Designing a nanobody against ribosomal protein eS17

A methionine, with its long, flexible, greasy side chain, stands on a helix near the start of our target, small ribosomal subunit protein eS17 from the DPANN group of archaea. The site takes in this helical stretch and a nearby loop.

Target sequence: MGRIKTDMVKRVSIQLVETHPEKFSRNFERNKEALKGLAEVRSKKLRNVIAGYSVRLKRQSEEGTKSRRKKL

Starting nanobody: QVQLVESGGGSVQAGGSLRLSCAASGNVSSIIYMGWFRQAPGKEREGVAALIPAIYIIYYADSVKGRFTVSLDNAKNTVYLQMNSLKPEDTALYYCAAGPRMPIYDGREDDEYNYWGQGTQVTVSA

The predicted pose of the binder on its target:
């Protein structure tokens, strides 16, 4: 039960970043504020987890883009 | 199998309020994601709101933010759409939808839902 909810929260983070890539960045506090405008989240803990994971997703996306360029 | 039945539609003057209900029955434990959609005459169906019941996260379309509110009554397996400050452009047939999988996007794309209600008409007069 707890693991299922954790997977859902990670998927929400992915959904938000994929749907609104321009509103998320590597900055946690900016991502927290962006999340307020995009989704109603009952739990402060869930909101912080989503914002934190969104930072990781943006970092990975930007580093992945650089890696793709290097291969060429 | 999941069945969805919408209710609460009707006619109201601009500035008024309506509360839509979506009662779910059948294998309701299989529902992972729910959404509200609407279709105005001559337009494509559009997502209005989406809900992940297990963790209570709700998304809203920009056109309805601050005016529409989604809520859930788990005991009745019913999702509500409270529509306030209604405008003539909110006139549409409103649908409830549900699916057994997390959608790829924020749940406003209708092709990611498996179960649909019949729709309930909302008419907002100037």
């Amino acid at each position: 039960m707890g693991r299922i909810k954790t997977d859902m929260v990670k998927r929400v983070s992915i959904q938000l970043v994929e749907t609104h890539p321009e509103k998320f960045s590597r900055n946690f506090e900016r991502n927290k504020e962006a999340l307020k405008g995009l989704a109603e989240v009952r739990s402060k803990k869930l909101r912080n987890v989503i914002a934190g994971y969104s930072v990781r997703l943006k970092r990975q996306s930007e580093e992945g883009t650089k890696s793709r360029r290097k291969k060429l | 199998q999941v069945q969805l039945v919408e209710s609460g539609g009707g006619s109201v003057q601009a500035g008024g309020s309506l509360r839509l209900s979506c009662a779910a029955s059948g294998n309701v434990s299989s529902i992972i994601y729910m959404g509200w959609f609407r279709q105005a005459p001559g337009k494509e169906r559009e997502g209005v709101a989406a809900l992940i019941p297990a963790i209570y996260i709700i998304y809203y379309a920009d056109s309805v933010k601050g005016r529409f509110t989604v809520s859930l009554d788990n005991a009745k397996n019913t999702v509500y759409l409270q529509m306030n400050s209604l405008k003539p452009e909110d006139t549409a047939l409103y649908y409830c939808a549900a699916g057994p999988r997390m959608p790829i996007y924020d749940g406003r794309e209708d092709d990611e839902y498996n179960y649909w209600g019949q729709g309930t008409q909302v008419t907002v007069s100037a």

Residues are numbered sequentially along each chain, not by an antibody scheme. Every structure here, and every verdict on whether binding rises, falls or holds, is computed rather than measured.

At the start, the binder's Ile32, Ala54 and Ile55 gather around that methionine, the target's Met8. CDR2 also runs along the target's Ala39 to Arg42 loop, while CDR3 meets the target's Arg11 and Gln15. Each round mutates the template, the best design so far.

Round 1 combines Tyr33Asp in CDR1 with Ile104Gln and Tyr105Asp in CDR3, and the variant is predicted to perform far worse than the template. Originally the first two residues graze the target's Gln15, and the third hydrogen-bonds to it through the backbone. The variant cannot be placed reliably, so we cannot say which polar replacement is responsible.

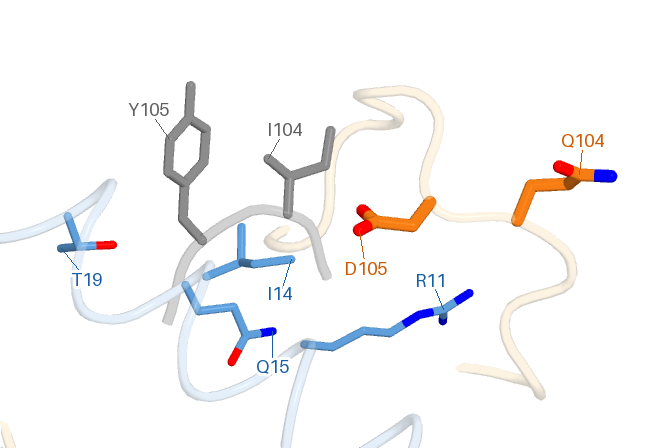
Tyr105Asp and Ile104Gln, laid onto the starting pose near the target's Arg11, Ile14, Gln15 and Thr19, with old side chains gray, new ones orange and target residues blue. Dashes in these pictures mark polar contacts in a single prediction; the discussion ignores those that don't recur across predictions.

Round 2 tries Asp106Tyr in CDR3, and the model suggests that it leaves affinity higher than before. The aspartate only brushes the target's Gln15, Thr19 and His20, whereas the ring rests against Gln15, Leu16 and Thr19. Hydrogen bonds from the binder's Tyr59 and Tyr105 to the target's Gln15 disappear, so covering this partly greasy surface seems to be worth more than they are. This variant becomes the template.

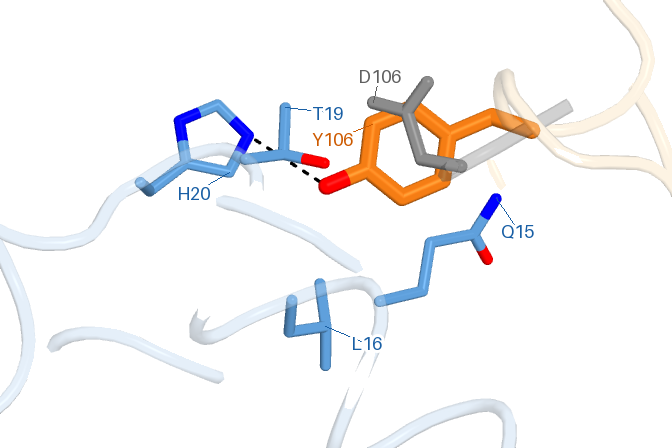
Asp106Tyr beside the target's Gln15, Leu16, Thr19 and His20.

In round 3, when Ile32Met, Tyr56Trp and Tyr59Trp are introduced, the predicted complex is much weaker. The original residues touch the target's Met8, Arg42 and Ala39 respectively; afterwards no dependable binding arrangement emerges. The tryptophans may crowd the target's loop, but none of the mutations is tested alone.

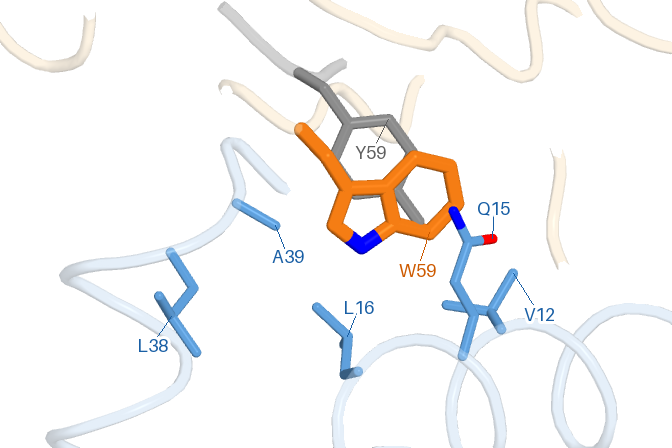
Tyr59Trp with the target's Val12, Gln15, Leu16, Leu38 and Ala39.

Round 4 pairs Ile58Tyr with Met102Leu, and predicted binding trails that of the template. The binder's Tyr58 keeps the backbone hydrogen bond to the target's Glu40 and reaches Arg42, while its Leu102 adds the target's Met8 to an existing contact with Arg11. The target's Arg42 also loses the binder's Tyr56 and gains a hydrogen bond to the backbone of its Val70. These exchanges do not clearly explain the decline.

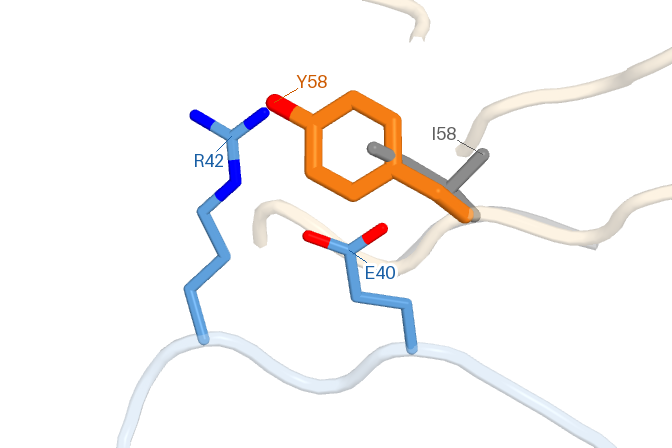
Ile58Tyr next to the target's Glu40 and Arg42.

In round 5, the Ala54Trp change in CDR2 seems to hurt predicted binding badly. The alanine sits against the target's Met8, and with tryptophan the binder has no convincing placement. A broad, rigid ring probably cannot fit where a methyl group does.

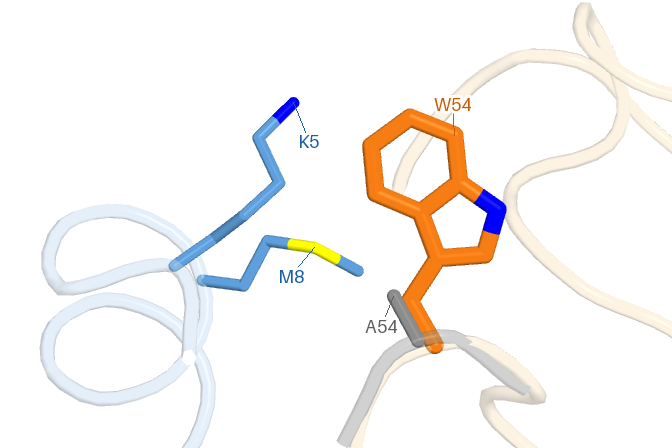
Ala54Trp near the target's Lys5 and Met8.

Carrying Met102Glu in round 6, the binder is expected to attach less firmly. Both residues lie against the target's Arg11, and glutamate adds a salt bridge. Why does that not pay? A charged group must shed water to enter an interface, and with the target's Met8 and Val12 nearby, that cost plausibly exceeds the reward.

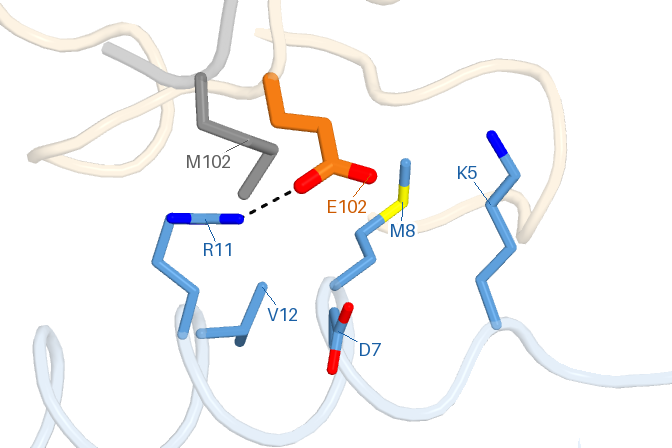
Met102Glu among the target's Lys5, Asp7, Met8, Arg11 and Val12.

Round 7 tries Met102Phe, which is predicted to perform on a par with the template. The ring keeps the contact with the target's Arg11 and extends to Val12. It is tolerated, but the added contact brings no clear gain, and the template retains methionine.

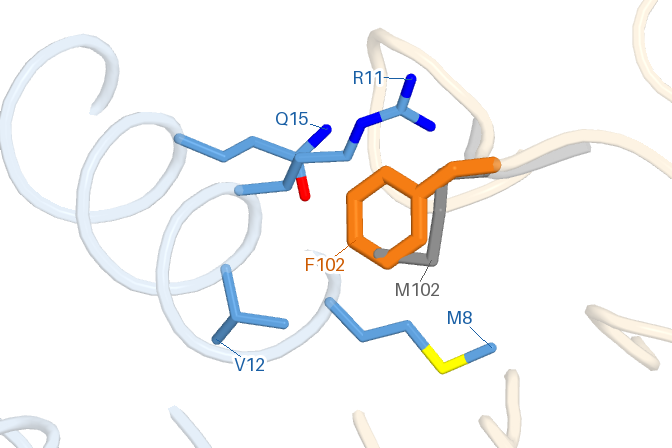
Met102Phe with the target's Met8, Arg11, Val12 and Gln15.

Round 8 brings Ile52Asn, Pro103Tyr and Tyr106Asn, and the model suggests affinity far lower than before. In the template, the binder's Ile52 skims the target's Met8 and Val12, its Pro103 backbone hydrogen-bonds to the target's Gln15, and its Tyr106 covers the helix. The variant has no trustworthy pose. Lost hydrophobic surface and a CDR3 no longer stiffened by proline are both possible causes.

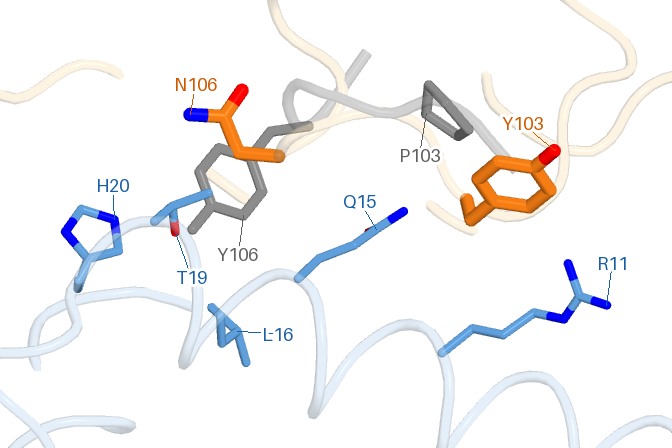
Tyr106Asn and Pro103Tyr near the target's Arg11, Gln15, Leu16, Thr19 and His20.

When round 9 introduces Ile57Val, Ile104Glu and Tyr106Phe, the modelled complex is tighter. The binder's shorter Val57 keeps the target's Val41 but gives up Val12 and Leu46, and position 104 still only grazes the target's Gln15. The binder's Phe106 covers the same residues as tyrosine, suggesting that the hydroxyl is dispensable. The contacts do not reveal the source of the gain; all three mutations enter the template.

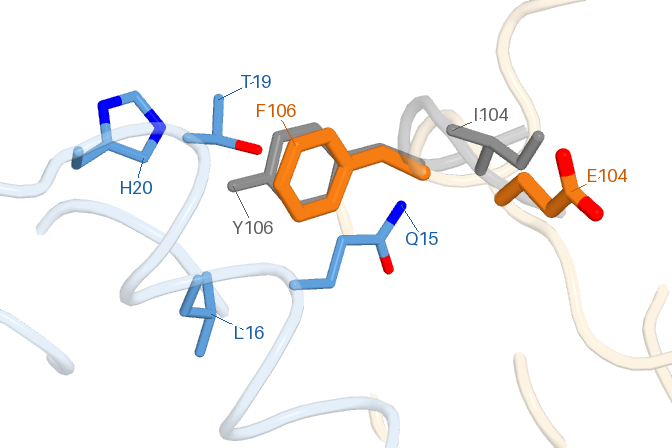
Tyr106Phe and Ile104Glu beside the target's Gln15, Leu16, Thr19 and His20.

In round 10, predicted binding by the Ile52Asp variant falls far behind the template's. This CDR2 isoleucine has only glancing contact with the target's Met8 and Val12, yet with aspartate no credible complex forms in the model. A charge may be costly in these nonpolar surroundings, or the isoleucine may support its own loop. Light contact does not mean a position is free to change.

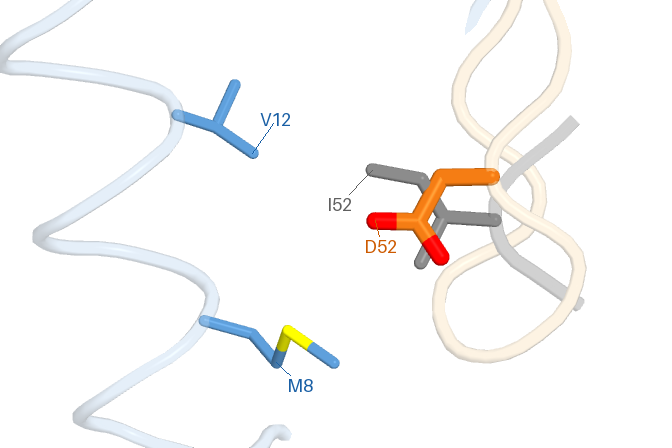
Ile52Asp near the target's Met8 and Val12.

Round 11 makes Val57Ile, Tyr105Trp and Phe106Ser, which together seem to hurt greatly in the prediction. The isoleucine regains the target's Val12 and Leu46, but neither the tryptophan nor the serine holds a lasting contact, and the binder's Tyr60 stops leaning on the target's Glu40. Losing the ring over the target's Gln15, Leu16 and Thr19 is a likely contributor, though it is not isolated.

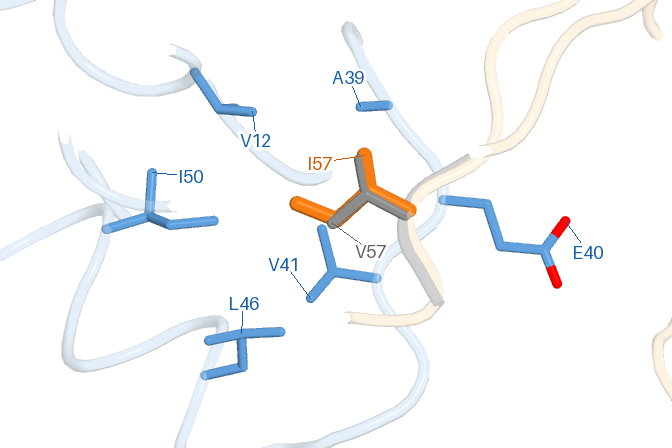
Val57Ile with the target's Val12, Ala39, Glu40, Val41, Leu46 and Ile50.

With Ile52Met and Phe106Gln in round 12, the binder is expected to hold on less firmly. The methionine settles against the target's Val12, while the binder's Ile32 loses the target's Met8. The glutamine trades the ring's broad coverage for a hydrogen bond to the target's Thr19. That may be a poor exchange, since water can supply such a bond too.

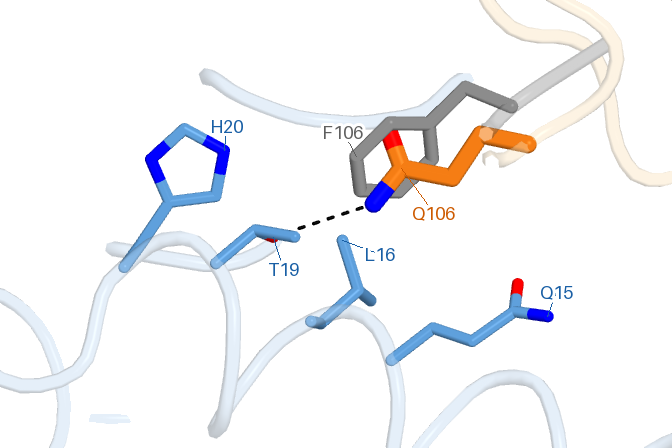
Phe106Gln beside the target's Gln15, Leu16, Thr19 and His20.

Round 13 joins Tyr59Met and Phe106Leu, a form predicted to perform worse than the template. The methionine still meets the target's Ala39, and the leucine still meets Gln15, Leu16 and Thr19. The partners are unchanged and leave the result unexplained, although flat rings may fit one or both places more snugly.

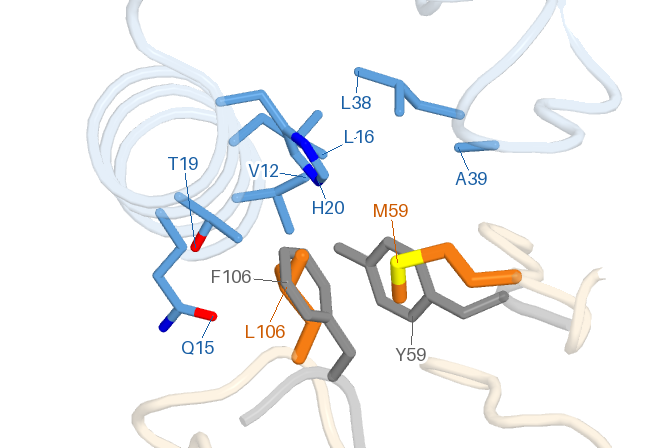
Phe106Leu and Tyr59Met with the target's Val12, Gln15, Leu16, Thr19, His20, Leu38 and Ala39.

For round 14, with Ile32Tyr, Ile55Leu and Glu104Ala, the model suggests a steep drop in affinity. Binder positions 32 and 104 keep their partners, but leucine at 55 retains only the target's Met8 and Leu46, losing Lys5 and Val9. Elsewhere the binder's Met102 gains the target's Val12, its Tyr105 gains the target's Thr19, and its Tyr60 loses its packing against the target's Glu40. Isoleucine's branching may suit this helix better, though the other mutations could share the blame.

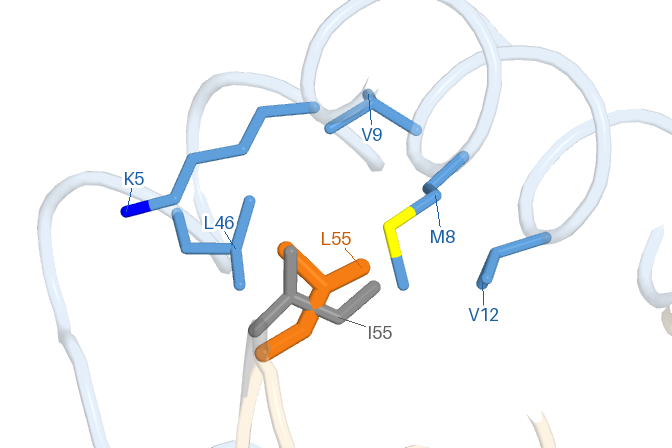
Ile55Leu among the target's Lys5, Met8, Val9, Val12 and Leu46.

When Tyr56Glu is introduced in round 15, the predicted complex is about as tight as before. Either residue lies against the target's Arg42 and pairs with it backbone to backbone, and the binder's Val70 backbone now bonds to that arginine too. Main-chain pairing may explain why such different side chains serve equally. The template keeps tyrosine.

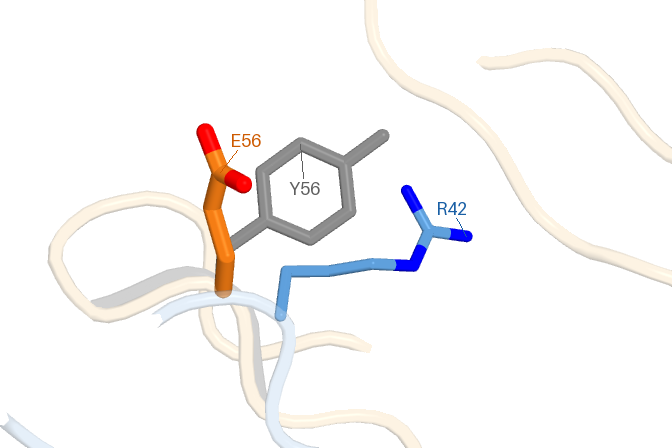
Tyr56Glu next to the target's Arg42.

In round 16, computed binding by the Ala54Lys variant resembles that of the template, which stays unchanged. Lysine touches the target's Met8 just as alanine does. This refines round 5: length is acceptable here, perhaps because a slender chain can bend its charge toward water, while tryptophan cannot flex out of the way.

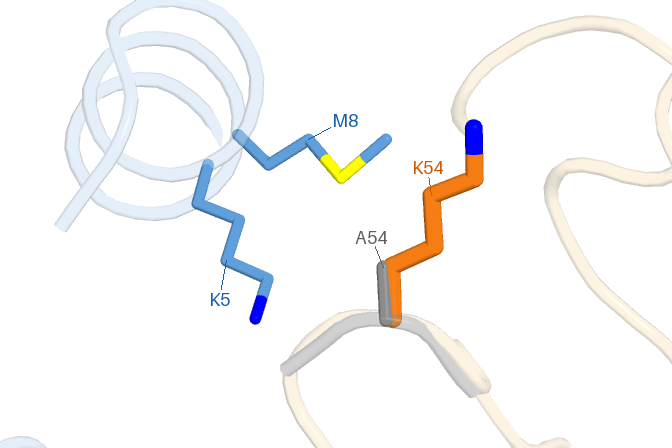
Ala54Lys near the target's Lys5 and Met8.

Round 17 combines Tyr33Ile and Met102Phe, and the change seems to help predicted binding greatly. Binder position 33 has no persistent target contact before or after. At 102, methionine touches the target's Met8 and Arg11, while the ring also reaches Val12 and Gln15. Recall that phenylalanine alone makes no clear difference in round 7, on an earlier template. The isoleucine may let the ring seat better, or the round 9 mutations may matter; we cannot separate these explanations. Both mutations are carried forward.

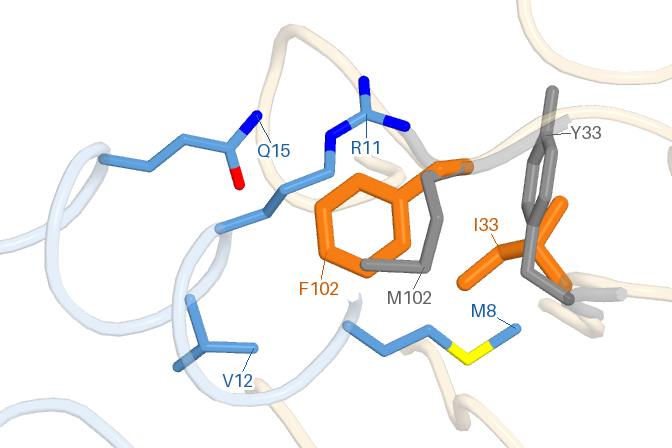
Met102Phe and Tyr33Ile with the target's Met8, Arg11, Val12 and Gln15.

Carrying Pro100Leu, Phe102Met and Phe106Asp in round 18, the binder is predicted to attach less firmly. Neither residue at 100 engages the target steadily. The methionine gives up the target's Val12 and Gln15, and the aspartate lets go of Gln15, Leu16 and Thr19. The result fits a role for the two rings, without telling us what each is worth.

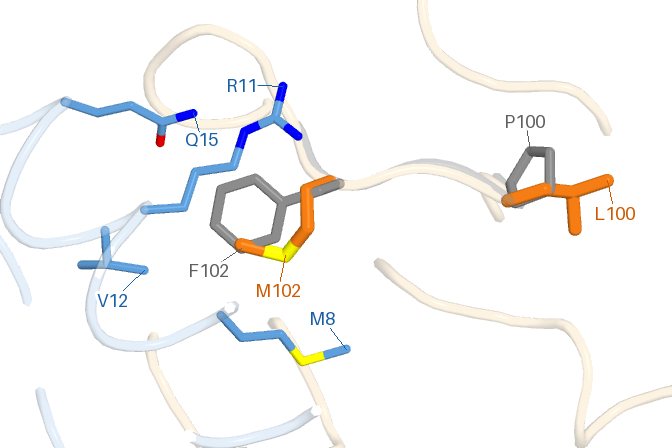
Phe102Met and Pro100Leu near the target's Met8, Arg11, Val12 and Gln15.

Round 19 tries Phe102Leu with Phe106Trp, and this form is predicted to fare far worse than the template. The leucine reaches only the target's Met8 and Arg11. The tryptophan keeps the target's Leu16 but shifts to His20, leaving Gln15 and Thr19. Both side chains thus lose the target's Gln15, and a bigger ring evidently need not cover the same ground.

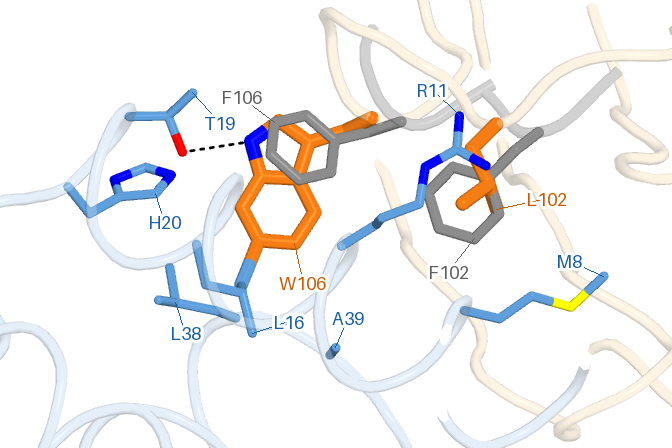
Phe106Trp and Phe102Leu with the target's Met8, Arg11, Leu16, Thr19, His20, Leu38 and Ala39.

The best design overall is that of round 17, carrying Tyr33Ile, Ile57Val, Met102Phe, Ile104Glu and Asp106Phe relative to the start. Its interface is modelled with confidence, and it is predicted to bind far better than the starting nanobody.

Final sequence: QVQLVESGGGSVQAGGSLRLSCAASGNVSSIIIMGWFRQAPGKEREGVAALIPAIYVIYYADSVKGRFTVSLDNAKNTVYLQMNSLKPEDTALYYCAAGPRFPEYFGREDDEYNYWGQGTQVTVSA

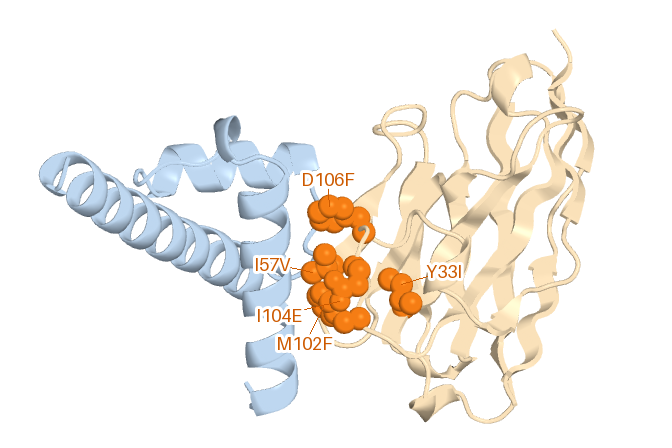
The whole final complex, with the target pale blue, the binder pale orange and side chains that differ from the start shown as orange spheres.

What does this target want? The predictions favor hydrophobic cover along its helix. At binder position 106, that means phenylalanine or tyrosine over the target's Gln15, Leu16 and Thr19. At 102 they favor phenylalanine, at least alongside isoleucine at 33, spanning the target's Met8, Arg11, Val12 and Gln15. The binder's Ile32, Ile55 and either alanine or lysine at 54 surround the target's Met8, and its Pro103 backbone bonds to the target's Gln15.

Along the target's loop, the favored design pairs the backbones of binder positions 56 and 58 with the target's Arg42 and Glu40, accepting tyrosine or glutamate at 56. The binder's Val57 and Tyr59 meet the target's Val41 and Ala39, while its framework residues Tyr60 and Lys65 hydrogen-bond to the target's Glu40 and Gly37.

The predictions most clearly disfavor aspartate at binder positions 52 and 106, tryptophan at 54 and glutamate at 102. Other polar residues, leucine and tryptophan at 106 also fare poorly, though only in combination with other mutations. On this surface, a well-fitted nonpolar side chain is generally predicted to serve better than an added hydrogen bond or salt bridge.